# Reading a minibinder interface on a Panacea domain

The surface covered by this binder is part helix and part loop, with a patch of aromatic side chains bordered by polar and charged ones. It belongs to an antitoxin SocA-like Panacea domain-containing protein from Eubacteriales, and the sequence shown may be only one domain of that protein. All structures and binding effects here are computed, and none has been tested by experiment.

Target sequence: MNAIELSKNIIAYAAMNGYQVTNLKLQKTLYYVQGYYLARFGKPLFADEIVNWAYGPVVPEAYFKFCSYGAAPIEAEDIPNYFAGLGYGESGYICKVVNACLCRTARRLVEKTHTEDPWLNTFRNQTIDVMSIRDFFSKNDPLGIK

Starting binder, a 78-residue miniprotein: QLRELLAENLSDEEFQELARRFWEKVERSGSASDALADRVERYLFGPPYSDDDSAGISSAELAEERRQAAVEMLDFLQ

The two are predicted to dock like this:
């Protein structure tokens, strides 16, 4: 699964649960999903880079796909089976992480990422190391889902 | 002047490609472009705005923010 495909599923899932998703919220959600997935399953959910930007971690491939929306909510596509390409245990866990992100504002998520080692220990505009992300989420539960 | 006219007429796909080219150049430019990159990021993300906080942003404000971002990006790529 790539980050754009995951993004479309997150946006559609959020819409069905009464949430709008801006590009900023989307970027934080992608980061947390990848982090929790790395810690739980020992491999990345997507191969796309996560990069250190001023507003916290960003997945540039997804950012560019949706940047034309600016700060406006992204329009959801009709997706009948959210996360259908994943095993049942994986999709349930991903939804748990997404729900934890949806119940928070984008601003609060940004603030949280600014206090977390993966962002703090990466230079500006550089790729955040996948192992740094995995190590952090293996030792910490920043969204309180565990 | 001309950049302003171009910025007003970009399709979504053209805007996405412009943003990609902009960030590629930022990556090559080192810290000298950091302040500009932050300004463009702010236009596109809206720092006081989140999903829950952006309910009051008008379509006119969104269009102006997108236009301002495009002008900044075009200026930098020239």
């Amino acid at each position: 699964m790539n980050a754009i495909e995951l993004s479309k599923n997150i946006i559609a899932y959020a819409a069905m649960n009464g949430y709008q998703v801006t590009n900023l919220k989307l970027q934080k959600t992608l980061y947390y999903v990848q982090g929790y997935y790395l810690a739980r399953f020992g491999k990345p959910l997507f191969a796309d880079e996560i990069v250190n930007w001023a507003y916290g971690p960003v997945v540039p491939e997804a950012y560019f796909k949706f940047c034309s929306y600016g700060a406006a909510p992204i329009e959801a596509e009709d997706i009948p089976n959210y996360f259908a390409g994943l095993g049942y245990g994986e999709s349930g866990y991903i939804c748990k992480v997404v729900n934890a992100c949806l119940c928070r504002t984008a601003r609060r998520l940004v603030e949280k990422t600014h206090t977390e080692d993966p962002w703090l220990n990466t230079f500006r505009n550089q790729t955040i190391d996948v192992m740094s992300i995995r190590d952090f989420f293996s030792k910490n539960d920043p969204l309180g889902i565990k | 002047q001309l950049r302003e006219l171009l910025a007003e007429n970009l399709s979504d796909e053209e805007f996405q490609e412009l943003a990609r080219r902009f960030w590629e150049k930022v990556e090559r430019s080192g810290s000298a472009s950091d302040a500009l990159a932050d300004r463009v990021e702010r236009y596109l993300f809206g720092p006081p705005y989140s999903d829950d906080d952006s309910a009051g942003i008008s379509s006119a404000e969104l269009a102006e923010e997108r236009r301002q971002a495009a002008v900044e990006m075009l200026d930098f790529l020239q």

The binder's helix 2 lies along the target's Phe64 to Ser68, and its helix 3 meets the aromatic patch around the target's Trp53, Tyr55 and Tyr63. A binder loop reaches the target's Lys25, while helix 4 touches the target's Ser68, Ala71 and Ala72.

Mutations are always in the binder. Each design is made from, and compared with, the reference: the best design so far, initially the starting one.

## 1. D34N and D51A

Together, D34N and D51A are predicted to weaken binding. In the reference, Asp34 in helix 3 forms a salt bridge with the target's Arg124, and Asp51 in the loop forms one with the target's Lys25. Asn34 keeps no lasting contact, and Ala51 only grazes the target's Thr105. Lost charge pairing is a plausible cause, though the two mutations cannot be separated.

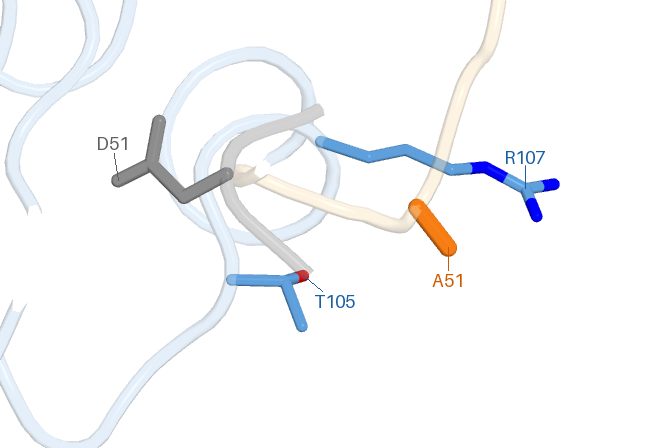
D51A near the target's Thr105 and Arg107, with the old binder laid onto the new pose; the old side chain is gray, the new one orange and target residues blue. The close-ups each come from a single predicted structure, whose polar contacts are dashed; the discussion ignores those that don't recur across predictions.

## 2. D12A

D12A is predicted to destabilize the complex severely. Asp12, in helix 2, rests against the target's Ser68, and with alanine there the binder can no longer be placed reliably. So modest a contact does not explain so large an effect.

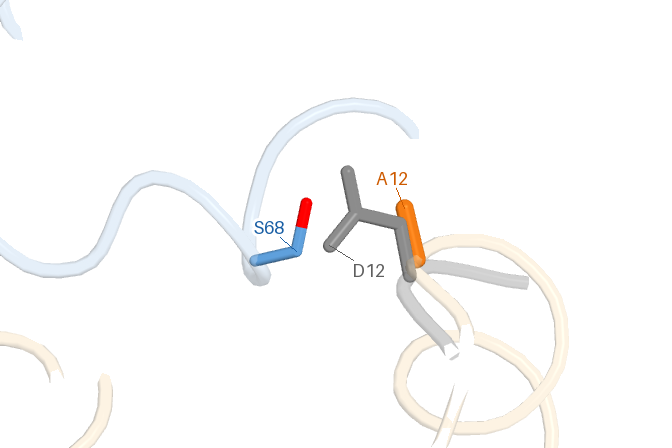
D12A beside the target's Ser68.

## 3. R20H and D51G

Predicted affinity decreases sharply with R20H and D51G. Arg20 in helix 2 pairs with the target's Glu61 and lies against its Phe64, while the binder's Asp51 pairs with the target's Lys25. The mutant has no dependable modeled pose. Histidine is shorter than arginine and mostly neutral, and glycine has no side chain, so either lost salt bridge could contribute.

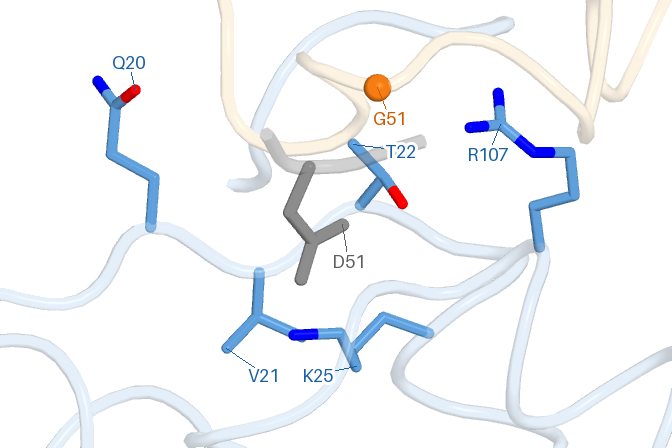
D51G laid onto the earlier design's pose, near the target's Gln20, Val21, Thr22, Lys25 and Arg107.

## 4. E41Q

The E41Q design is predicted to bind more weakly. Glu41, in helix 3, sits against the target's Trp53, Ala54 and Tyr55 and hydrogen-bonds to the backbone of the latter two. Gln41 keeps those bonds but loses the packing against Ala54. Elsewhere, the binder's Asp34 loses its salt bridge, and its Asp51 switches from the target's Lys25 to Arg107. Glutamine has nearly the same shape as glutamate, which suggests that the charge matters.

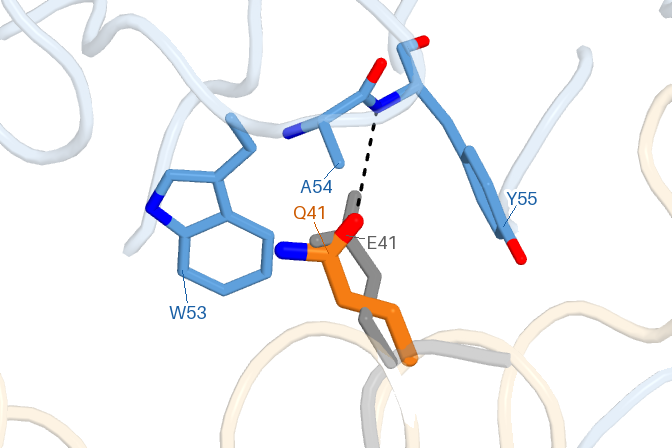
E41Q with the target's Trp53, Ala54 and Tyr55.

## 5. F15M

With F15M, predicted binding is much weaker. The Phe15 ring in helix 2 covers the target's Cys67 and Ser68, whereas methionine reaches only Ser68. Both side chains are hydrophobic, but a flexible chain probably cannot replace the broad, flat face of the ring.

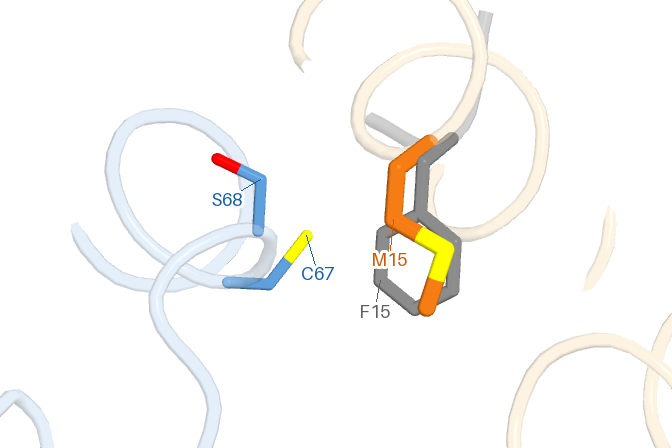
F15M with the target's Cys67 and Ser68.

## 6. D51W

D51W is predicted to be deleterious. The loop gives up its salt bridge to the target's Lys25, and the tryptophan settles against the target's Leu24, Tyr55, Arg107 and Val110. The binder's Glu41 takes over from Asp34 in pairing with the target's Arg124, and its Leu44 loses a backbone hydrogen bond to the target's Ala71. The added hydrophobic contact apparently does not repay these losses.

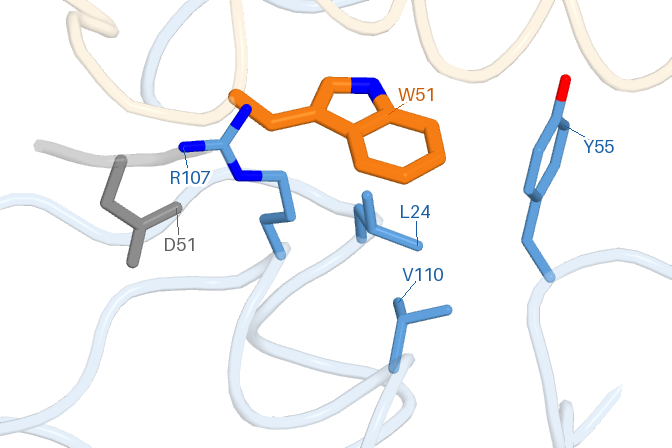
D51W among the target's Leu24, Tyr55, Arg107 and Val110, with the old binder laid onto the new pose.

## 7. F15Y

F15Y is predicted to be strongly deleterious. It adds only a hydroxyl to the ring that lies on the target's Cys67 and Ser68, yet the binder's placement becomes uncertain. The site may lack room or a partner for that polar group. Taken with F15M, this suggests a requirement for both shape and nonpolar character.

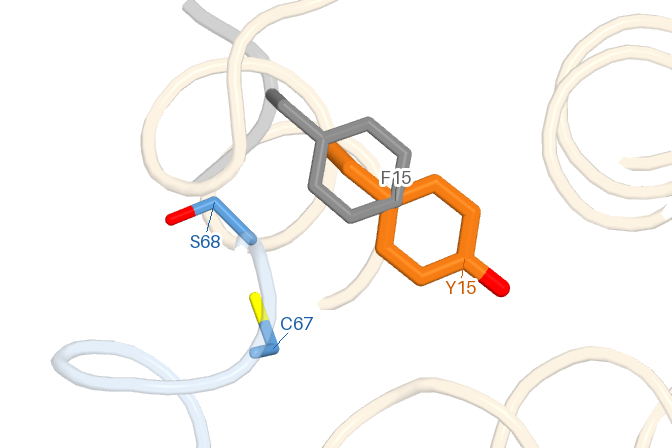
F15Y laid onto the earlier design's pose, beside the target's Cys67 and Ser68.

## 8. D34G

Predicted affinity decreases with D34G. Asp34 engages the target's Arg124 through a salt bridge, packing and a backbone hydrogen bond, while glycine hardly reaches it. The binder's Glu41 also loses its bond to the backbone of the target's Tyr55, and its Asp53 replaces Asp51 opposite the target's Lys25. As with Asn34, the missing charge may matter, and glycine also tends to loosen helices.

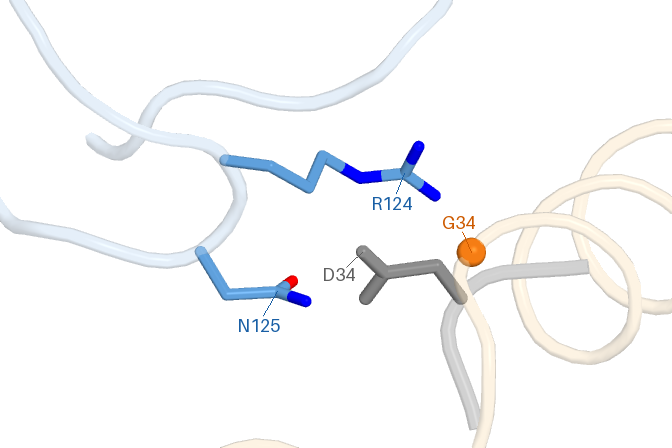
D34G near the target's Arg124 and Asn125.

## 9. R20I and L44Q

Combining R20I with L44Q is predicted to destabilize the complex greatly. Isoleucine cannot reproduce the salt bridge from Arg20 to the target's Glu61. Leu44, in helix 3, bonds to the target's Ala71 backbone to backbone, which glutamine could in principle also do. The modeled pose is too uncertain to show which mutation is responsible.

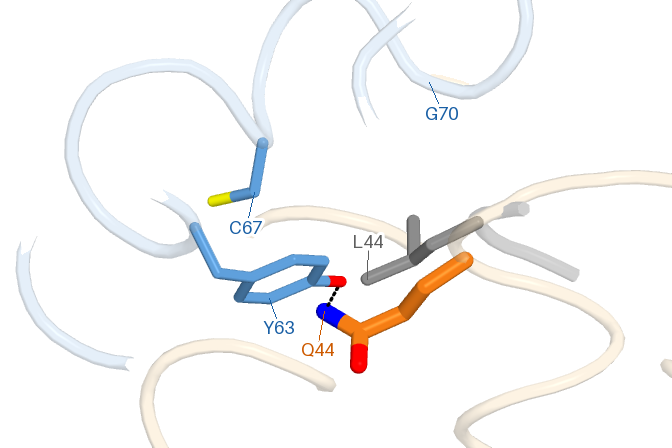
L44Q near the target's Tyr63, Cys67 and Gly70.

## 10. L62V

The L62V design is predicted to bind more tightly, and it becomes the reference. Leu62 in helix 4 touches the target's Ala71 and Ala72, while the shorter valine touches only Ala72. Meanwhile, the binder's Tyr49 gains contact with the target's Arg107. A smaller side chain may let the binder settle better, although the contacts do not establish this.

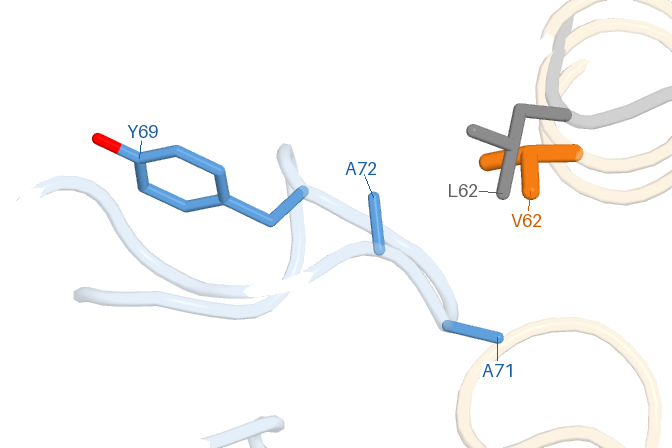
L62V with the target's Tyr69, Ala71 and Ala72.

## 11. E27R and P48L

E27R and P48L together are predicted to stabilize the complex. Glu27 in helix 2 has no persistent partner, but Arg27 forms a salt bridge with the target's Glu49 and hydrogen-bonds to its Thr127 and the backbone of its Asn125. In the loop, Pro48 only skims the target's Tyr55 and Arg107, whereas Leu48 nestles against the target's Thr22, Leu24 and Ala71. Either the complementary charge or the nonpolar packing could supply the gain. Both mutations join L62V in the reference.

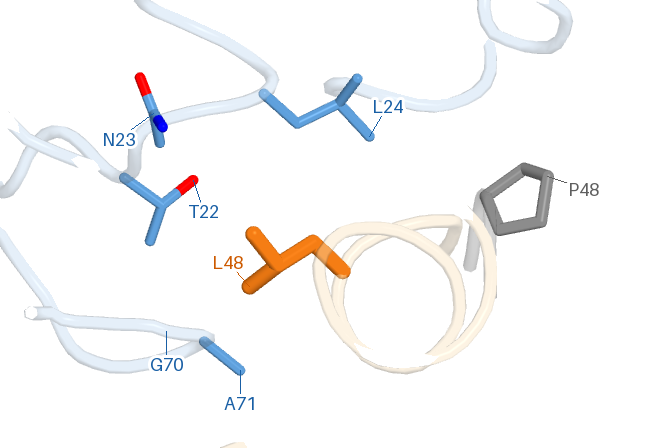
P48L near the target's Thr22, Asn23, Leu24, Gly70 and Ala71, with the old binder laid onto the new pose.

## 12. D12S and W23F

For D12S with W23F, predicted binding is far weaker. Ser12 loses the contact with the target's Ser68. Trp23 in helix 2 spans the target's Trp53 and Phe64, but the smaller Phe23 touches Trp53 and Asn125 instead. The binder's Phe15 also leaves the target's Cys67 and Ser68, suggesting that helix 2 shifts. Since D12A alone is costly, W23F need not be the cause.

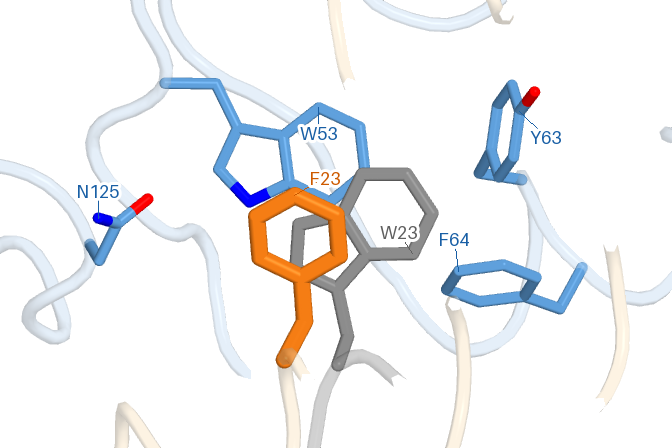
W23F with the target's Trp53, Tyr63, Phe64 and Asn125.

## 13. D12E and V62E

The pair D12E and V62E is predicted to be highly deleterious, and no trustworthy pose emerges. Glu12 keeps the charge but lengthens the side chain facing the target's Ser68. Glu62 puts a charge where valine meets the target's nonpolar Ala71 and Ala72. Either could be a poor fit.

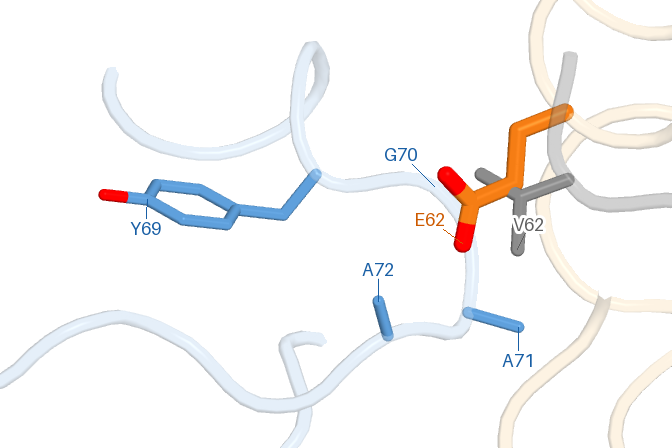
V62E near the target's Tyr69, Gly70, Ala71 and Ala72.

## 14. R27I and F45K

With R27I and F45K, predicted affinity decreases steeply. Ile27 loses the arginine's salt bridge and hydrogen bonds, and merely brushes the target's Asn125. Phe45 in helix 3 sits among the target's Asn23, Leu24, Trp53, Tyr55, Val58 and Tyr63, of which Lys45 retains only the aromatic residues. A charge probably suits this largely hydrophobic pocket poorly, though the loss of Arg27 may contribute too.

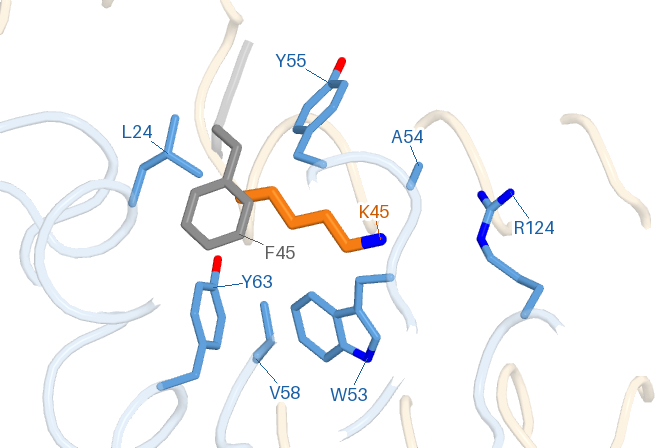
F45K among the target's Leu24, Trp53, Tyr55, Val58 and Tyr63.

## 15. E41D and R66F

The design carrying E41D and R66F is predicted to bind much more weakly. Asp41 keeps the charge but seems too short to hydrogen-bond to the backbone of the target's Ala54 and Tyr55. In helix 4, Phe66 leans on the target's Ser68 but cannot donate the hydrogen bond that Arg66 makes to that residue's backbone. Both losses may count.

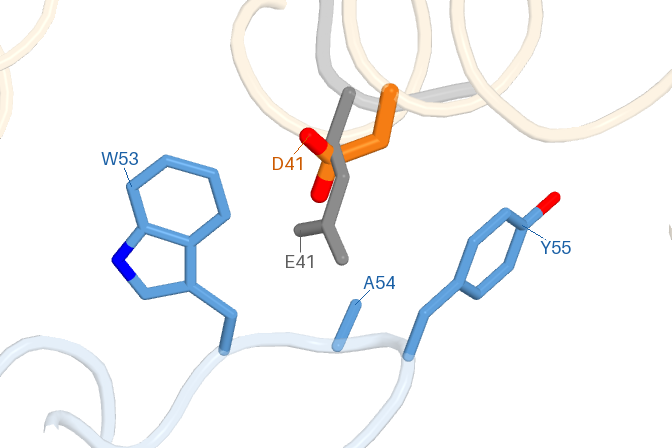
E41D with the target's Trp53, Ala54 and Tyr55.

## 16. D12E and E41M

D12E with E41M is predicted to destabilize the complex substantially. Glu12 still touches the target's Ser68, although the binder's Gln16 loses its hydrogen bond there. Met41 keeps only the contact with the target's Trp53. Methionine has roughly the reach of glutamate but lacks the oxygens that bond to the target's backbone, a likely cost that cannot be separated from D12E.

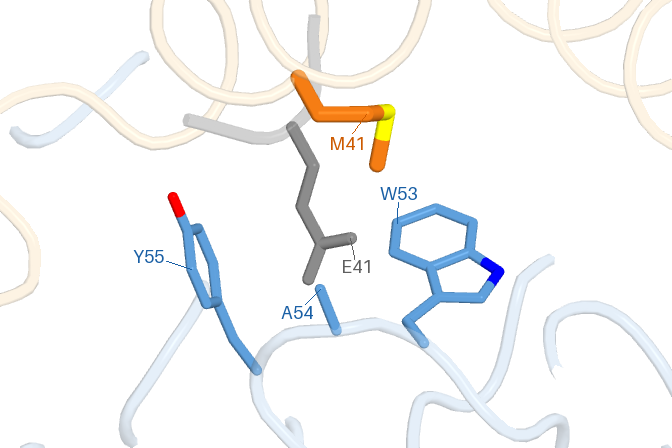
E41M with the target's Trp53, Ala54 and Tyr55.

## 17. D38E and L44I

Predicted binding is weaker with D38E and L44I, both in helix 3. Asp38 pairs with the target's Arg124, but the longer Glu38 lies against the target's Ala54 instead. Leu44 makes only light contact in this reference, while Ile44 meets the target's Tyr63 and Gly70 and forms a backbone hydrogen bond with its Ala71. The lost salt bridge may outweigh these gains.

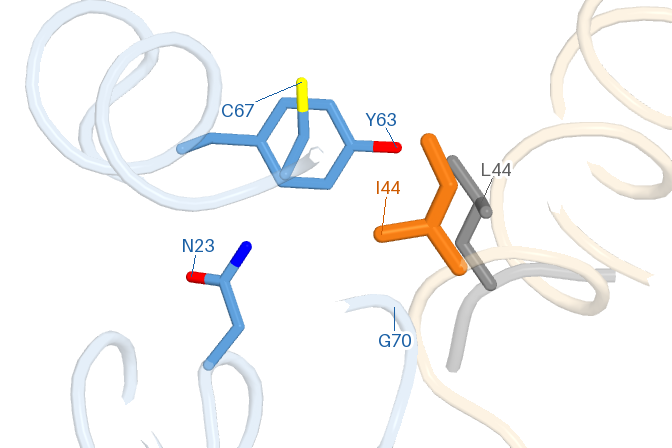
L44I near the target's Asn23, Tyr63, Cys67 and Gly70.

## 18. F15V and E41Y

F15V and E41Y bring a large decrease in predicted affinity. Val15 loses the target's Ser68 and scarcely reaches its Cys67. Tyr41 touches the target's Trp53 but makes none of the glutamate's backbone hydrogen bonds. Both changes echo earlier losses at these positions, so neither can take all the blame.

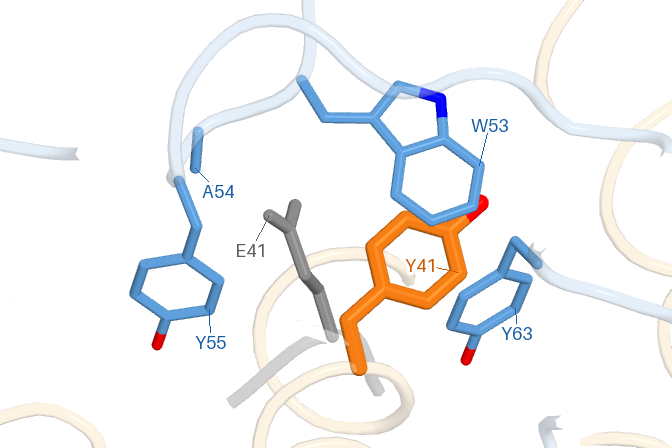
E41Y with the target's Trp53, Ala54, Tyr55 and Tyr63.

## 19. E8A and Y49S

E8A with Y49S is predicted to be beneficial, and both are carried forward. Position 8, in helix 1, has no regular contact with the target before or after. Tyr49 in the loop lies against the target's Tyr55, Arg107 and Val110 and hydrogen-bonds to its Glu111, whereas Ser49 only grazes Arg107. These lost contacts do not explain the improvement.

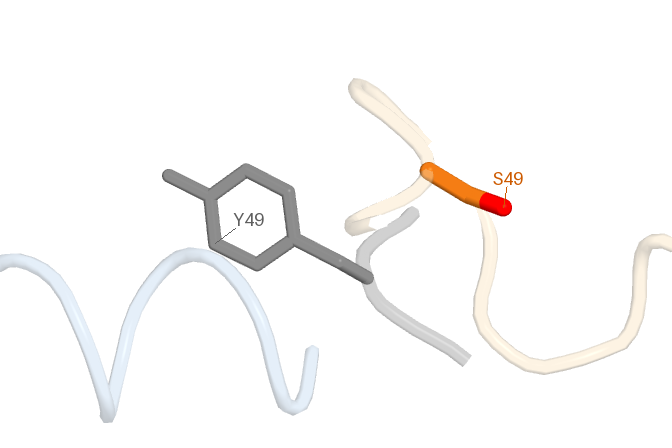
Y49S with the old binder laid onto the new pose, where no target residue is close enough to be drawn.

## What this target wants from a binder

The best design overall is design 19, which carries E8A, E27R, P48L, Y49S and L62V. It is predicted to bind far more tightly than the starting binder, and its interface is modeled with confidence.

Final binder: QLRELLAANLSDEEFQELARRFWEKVRRSGSASDALADRVERYLFGPLSSDDDSAGISSAEVAEERRQAAVEMLDFLQ

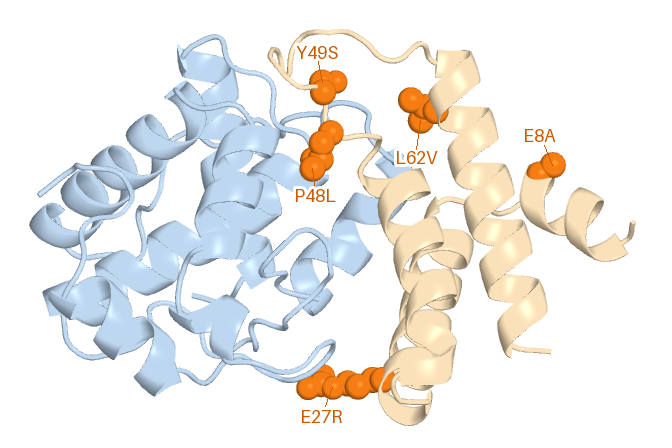
The final complex, with the target pale blue, the binder pale orange and side chains that differ from the start as orange spheres.

The predictions favor aromatic side chains at the center of the interface: Phe15 over the target's Cys67 and Ser68, Trp23 across its Trp53 and Phe64, and Phe45 in the pocket lined by its Leu24, Tyr55, Val58 and Tyr63. The evidence is clearest for Phe15, since the others change only alongside another mutation.

Around that center, the predictions favor matched charges of the right length. Glu41 bonds to the backbone of the target's Ala54 and Tyr55 and, in the final model, joins Asp38 in pairing with the target's Arg124, which Asp34 also touches. The binder's Arg20 and Arg27 meet the target's Glu61 and Glu49, respectively. Asp12 and Arg66 sit by the target's Ser68, and every design that replaces Asp12 fares much worse.

At the edges, the favored design has a compact Val62 against the target's Ala72, a small Ser49, and Leu48, now against the target's Tyr55 and Arg107. Its loop stays acidic, with Asp53 rather than Asp51 pairing with the target's Lys25.

The predictions argue against altering Phe15 or Asp12, neutralizing Asp34 or Glu41, and trading an acidic loop residue for bulk. They also caution, from paired mutations only, against shortening Glu41 or putting a charge at position 45 or 62.